Mutations in a minibinder against an FHA domain

The target was an FHA domain-containing protein from Actinomycetota.

Target sequence: MASLEIEGVEQTIDLQDKTEHTLGRMDSASHSYPDVDLNPFNAADAGVSRRHAKITRLGEDRYYVMDLSSTNYTFVNGEQLEPFEPKVLTDGDEILLGTLKLFFRA

Starting 66-residue binder: EERRRRRFNERFARAVEGLMKLFREAGLDISVDEFDAIVAELKAMMEEEEAEELARKKKKKKKKKQ

This is the structural model for those sequences.
């Protein structure tokens, strides 16, 4: 069951309900409504963009992440992603959105 | 500007190449129609980001002028 864990937070984010999840900060003034709103986890202080990254499921159980040209970049296991270039996710991968650290669980 | 358009086209082409490589390595048989829809959505997302960036630059120039 695919999910995201946030460093230091017991709550997990389920990725099973959709094939695509946009990660970012909800902002009604700019009509930003990401599938996963990271505001509750101090995303603004961590430099998370309104539309920061997108995680997509391929087939049964393969996932990739794509940076949506975020201001403070997306890193996977320390590697900075090129904007819009997909990166395959593996169980236990560290995803850094600005300074907000997440872990992918397959 | 011509240079900005070329940079957008290069970024878009690289993103499409990345998707093609990923689908091939995953062994996914994707129809031409499915692939076209994914690429169109990707392009729309990149165009929206470009427009937002241009709007921010225009606001910054007006603020600096005043």
């Amino acid at each position: 069951m695919a999910s995201l864990e946030i460093e230091g937070v017991e709550q997990t984010i389920d990725l099973q309900d959709k094939t695509e999840h946009t990660l970012g900060r909800m902002d009604s003034a700019s009509h930003s409504y990401p599938d996963v709103d990271l505001n509750p986890f101090n995303a603004a202080d961590a430099g998370v963009s309104r539309r920061h990254a997108k995680i997509t499921r391929l087939g049964e159980d393969r996932y990739y992440v794509m940076d949506l040209s975020s201001t403070n970049y997306t890193f996977v296991n320390g590697e900075q992603l090129e904007p819009f270039e997909p990166k395959v996710l593996t169980d236990g991968d560290e995803i850094l959105l600005g300074t907000l650290k997440l872990f992918f669980r397959a | 500007e011509e240079r900005r358009r070329r940079r957008f086209n290069e970024r878009f082409a690289r993103a499409v190449e990345g998707l093609m490589k990923l689908f091939r390595e995953a062994g996914l048989d994707i129809s031409v129609d499915e692939f076209d829809a994914i690429v169109a959505e990707l392009k729309a997302m990149m165009e929206e980001e470009e427009a937002e960036e241009l709007a921010r630059k225009k606001k910054k120039k007006k603020k600096k002028k005043q």

The target site comprised a strand surface, including E20, K54, L58, R62, Y64 and M66, and neighboring loops bearing R51, S69, F84, P86 and V88. The binder lay against it with two helices and their connecting loop. All structures and binding outcomes here were computed, and none was tested by experiment. Each round mutated the best binder so far, called the template.

1. In the starting design, E25 grazed target R62, E41 formed a salt bridge with target K54 near the like-charged E20, and M45 rested on K54. E25R+E41M+M45Q was predicted to bind worse. No reliable pose emerged. Losing the salt bridge or placing arginine near R62 may have contributed.

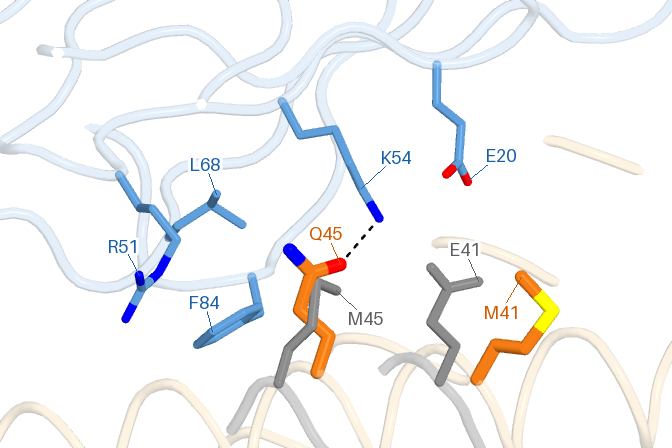
M45Q and E41M near target E20, K54 and F84, with old side chains gray, new ones orange and target residues blue. Only one of the repeated predictions is pictured each time, with dashes for its possible hydrogen bonds; the description keeps to bonds found in a majority of the models.

2. A15L+L19N+E52R changed A15, on target F84; L19, on target Y64, M66 and P86; and E52, which had no lasting contact. The variant scored above the template and replaced it. L15 stayed on F84, N19 hydrogen-bonded to the F84 backbone, and R52 bonded to the backbone of target L68 and S69, despite the nearby positive R51. The pose shifted, bringing binder R11 onto F84 and binder F23 onto Y64 and P86. The backbone bonds plausibly helped, although no mutation was tested alone.

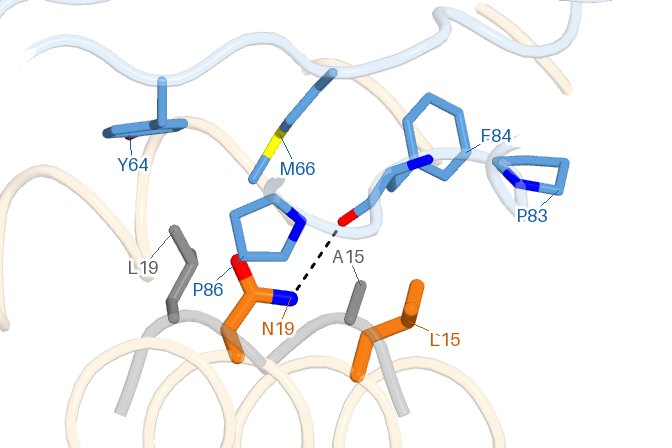
L19N and A15L beside target Y64, F84 and P86.

3. L28 lay against target L58 and R62, E41 paired with target K54, and R52 held the backbone of target L68 and S69. L28E+E41K+R52Q underperformed badly in silico and could not be placed reliably. Lysine facing K54, a charge beside the nonpolar L58 and loss of the arginine were all possible causes.

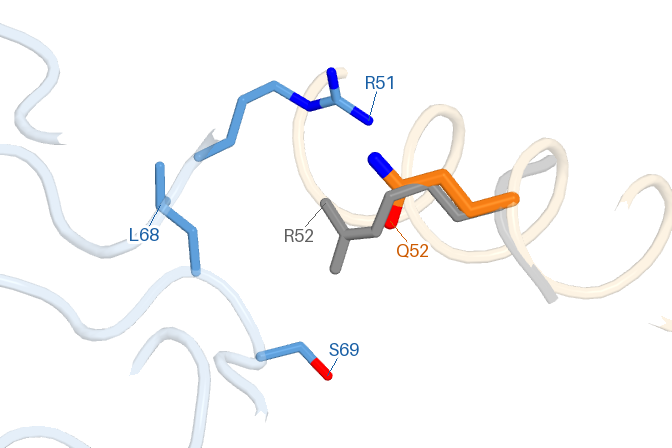
R52Q overlaid on the template pose, near target R51, L68 and S69.

4. E41R alone reversed the charge of the residue bridging to target K54 beside E20. It was predicted to bind far worse, and its pose was uncertain. Arginine might have paired with E20, but repulsion from K54 or its own bulk apparently mattered more.

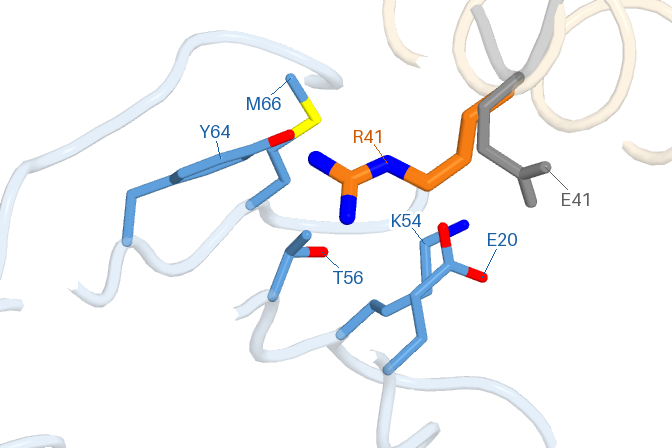
E41R overlaid on the template pose, among target E20, K54, T56 and M66.

5. M46K replaced a methionine lying against target F84. This variant fell far below the template in score, without a dependable pose. Lysine is similar in length, so the likely problem was its charge in a hydrophobic contact.

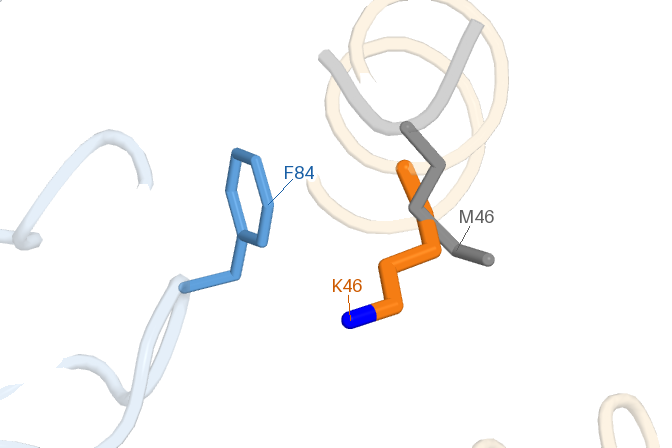
M46K beside target F84.

6. E49 hydrogen-bonded to target S69 and leaned on S69 and F84. With E49V, the binder was predicted to bind worse. Valine only brushed those residues, and binder R11 left F84. The short, branched side chain probably lacked the reach to fill this spot.

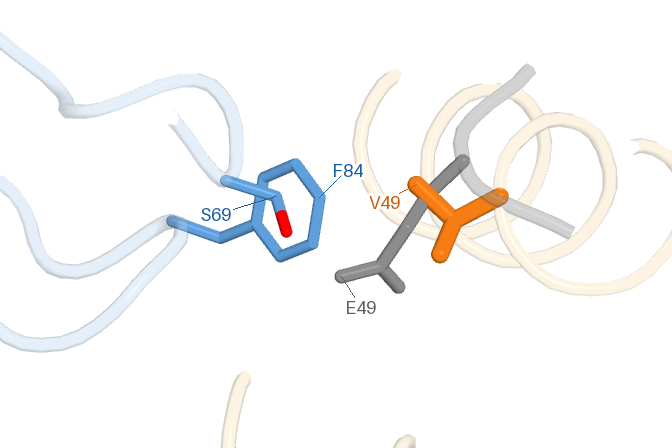
E49V near target S69 and F84.

7. M45S shortened a side chain that rested on target L68 and F84. It outperformed the template in silico and was carried forward. Serine hydrogen-bonded to target K54 and still touched F84. Elsewhere, binder F23 reached target V88, I38 reached target L58, and E34 formed a salt bridge with target R62. The small polar residue may have let the second helix settle more favorably.

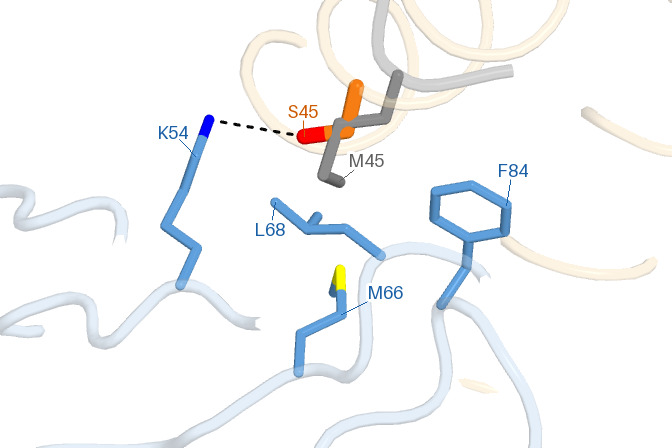
M45S among target K54, L68 and F84.

8. R11F+L28V+E34W altered R11, on target F84; L28, on target R62 and V88; and E34, which touched target L58 and bridged to R62. The result scored far below the template, with no trustworthy pose. Exchanging the salt bridge for a bulky tryptophan was one plausible cause, inseparable here from the other changes.

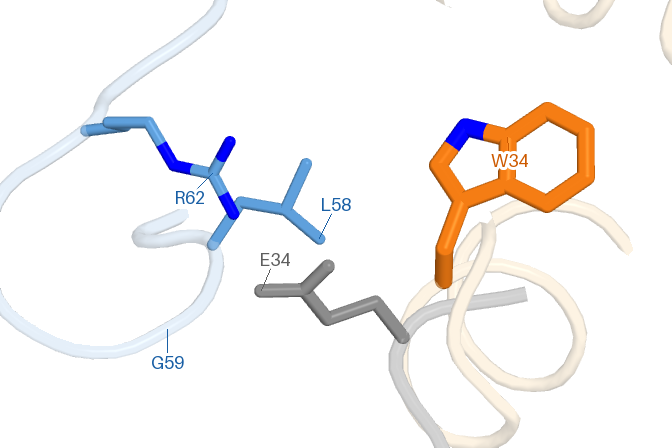
E34W overlaid on the template pose, near target L58, G59 and R62.

9. L15 contacted target F84, F23 covered target Y64, P86 and V88, and L28 adjoined target R62 and V88. L15F+F23M+L28R was predicted to bind much worse, and its placement was unresolved. It removed a well-engaged aromatic ring and put a positive charge by R62, either of which could have been costly.

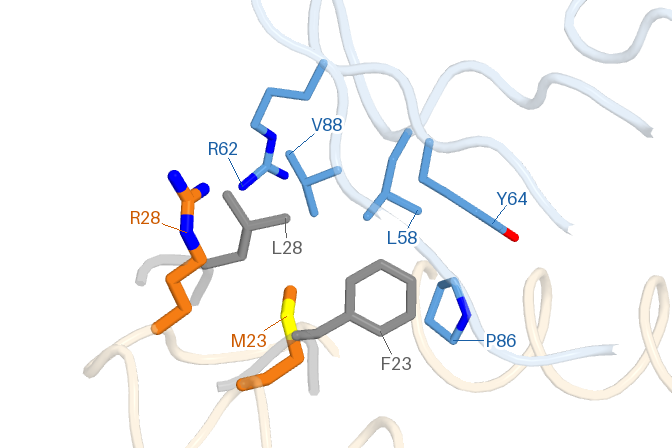
F23M and L28R overlaid on the template pose, near target R62, Y64, P86 and V88.

10. I38V+E41V+E49H changed I38, on target L58; E41, between target E20 and K54; and E49, on target S69 and F84. The combination scored above the template and succeeded it. V38 kept L58, V41 rested on E20 without the salt bridge, and H49 kept S69 and F84 without the hydrogen bond. Binder R52 now bonded to the backbone of target S30. Relief of repulsion from E20 may have offset the lost bridge, and histidine offered more reach than the valine of round 6, but individual contributions remained unknown.

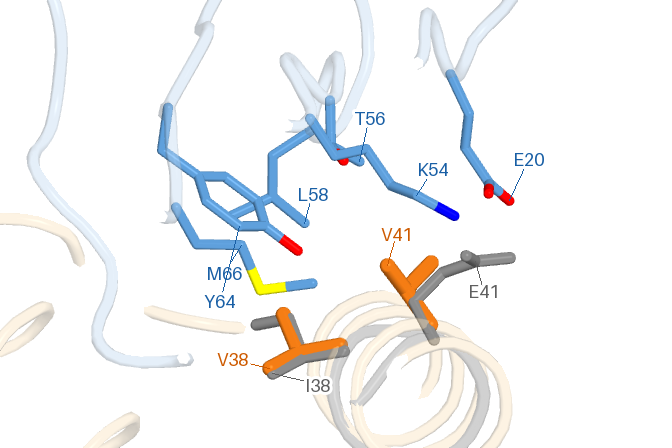
E41V and I38V near target E20, K54 and L58.

11. I30 skimmed target L58, A44 made no persistent contact, and M46 lay on target F84. In silico, I30L+A44R+M46L underperformed by a wide margin, yielding no reliable complex. Branched leucine may have fitted F84 less well than methionine, but the contacts offered no clear explanation.

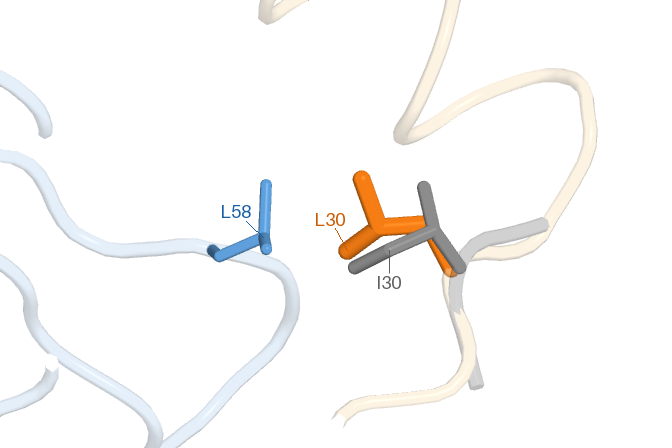
I30L overlaid on the template pose, beside target L58.

12. L22S+F23Y+S45D replaced L22, on target E85 and P86; F23, on target L58, Y64, P86 and V88; and S45, hydrogen-bonded to target K54. It was predicted to bind far worse, and no pose was convincing. Aspartate could in principle have paired with K54, but all three changes added polarity beside hydrophobic groups, probably at a cost in shedding water.

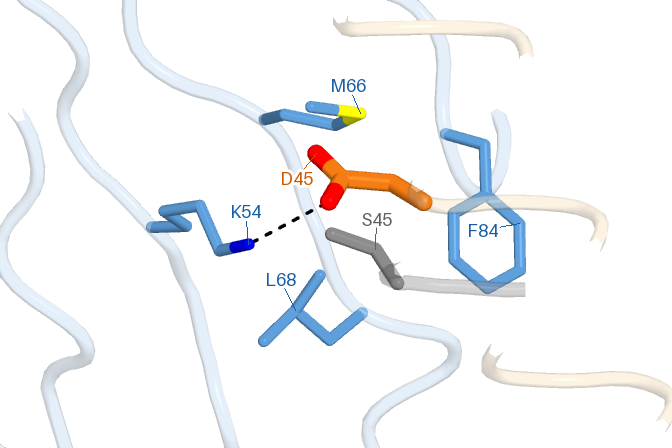
S45D among target K54, L68 and F84.

13. R11 touched target F84, L22 target E85 and P86, and E48 target R51. R11K+L22F+E48A scored far below the template. K11 lost steady contact, A48 scarcely reached R51, F22 met target P86 and K87, and binder A26 left target V88. Weakened contacts at both ends of the interface probably added up.

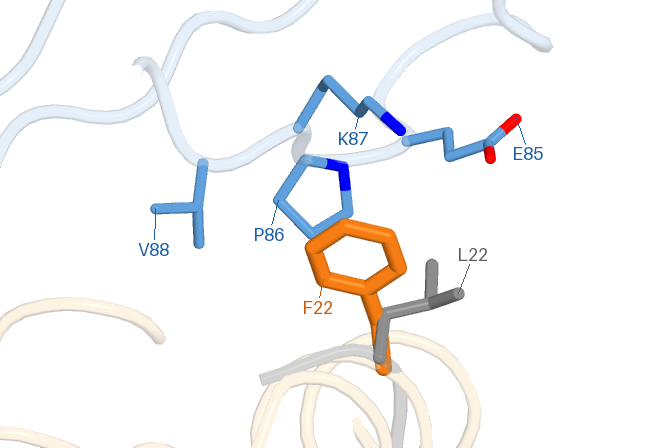
L22F near target E85, P86, K87 and V88.

14. L28V trimmed the loop residue lying against target R62 and V88. It scored about level with the template, which was retained. Valine preserved both contacts, suggesting tolerance of a smaller hydrophobic residue. This also pointed toward R11F or E34W as the problem in round 8, although that round used an earlier template.

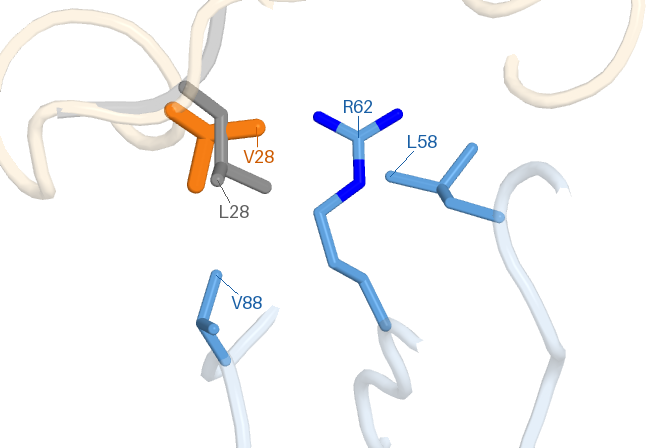
L28V near target L58, R62 and V88.

15. F23 spanned the target patch around Y64, M46 met target F84, and R52 bonded to the backbone of target S30 and H31. F23A+M46L+R52K was predicted to bind far worse and had no well-defined pose. Alanine probably left a cavity, and lysine offers fewer hydrogen-bond donors than arginine. M46L again appeared only in combination.

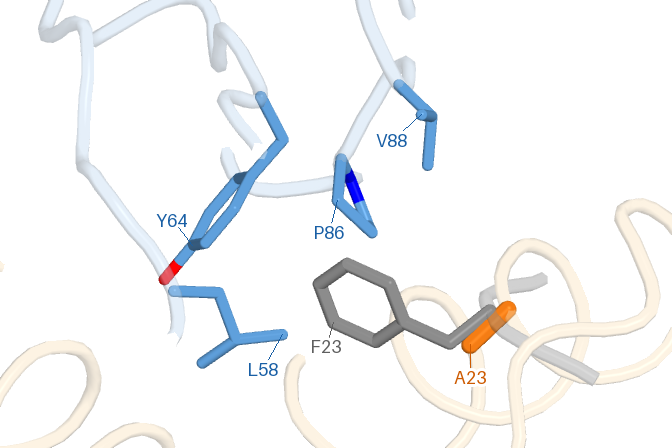
F23A overlaid on the template pose, near target L58, Y64, P86 and V88.

16. L42I exchanged a leucine on target F84 for its isomer. The variant underperformed sharply in silico. I42 contacted target P86 instead, while binder N19 lost its bond to the F84 backbone and binder L22 and F23 left P86. New contacts from binder E34 to target G59 and Y64 did not compensate. Branching nearer the backbone probably displaced the helices from their fit.

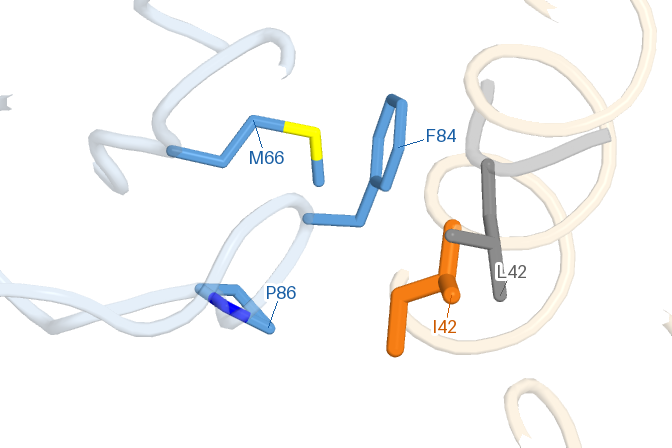
L42I among target M66, F84 and P86.

The best design came from round 10 and carried A15L+L19N+I38V+E41V+M45S+E49H+E52R. It was predicted to bind far better than the starting design, with a confidently modelled interface.

Final sequence: EERRRRRFNERFARLVEGNMKLFREAGLDISVDEFDAVVAVLKASMEEHEARELARKKKKKKKKKQ

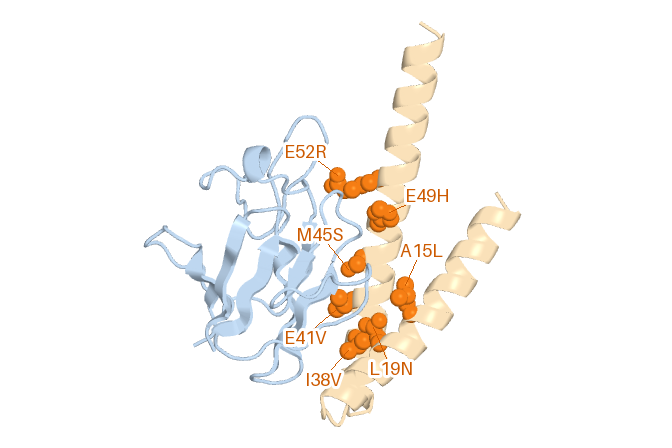
The final complex, with the target pale blue, the binder pale orange and side chains differing from the start as orange spheres.

The predictions favored a binder that enclosed target F84 with L15, L42 and M46, flanked by R11 and H49. Single mutations supported leucine at 42, an uncharged side chain at 46, more reach than valine at 49, and a small hydrogen-bonding serine at 45 facing target K54. Binder F23 covered the target's L58, Y64, P86 and V88 patch, bordered by L22, V38 and leucine or valine at 28, although its importance was inferred only from contacts and combined mutations.

Around these hydrophobic contacts, the favored design used binder N19 and R52 to bond to target backbone, E34 to pair with target R62, and a small neutral valine at 41 beside target E20. The clearest things to avoid, according to the predictions, were positive charge at 41 or 46, isoleucine at 42 and valine at 49.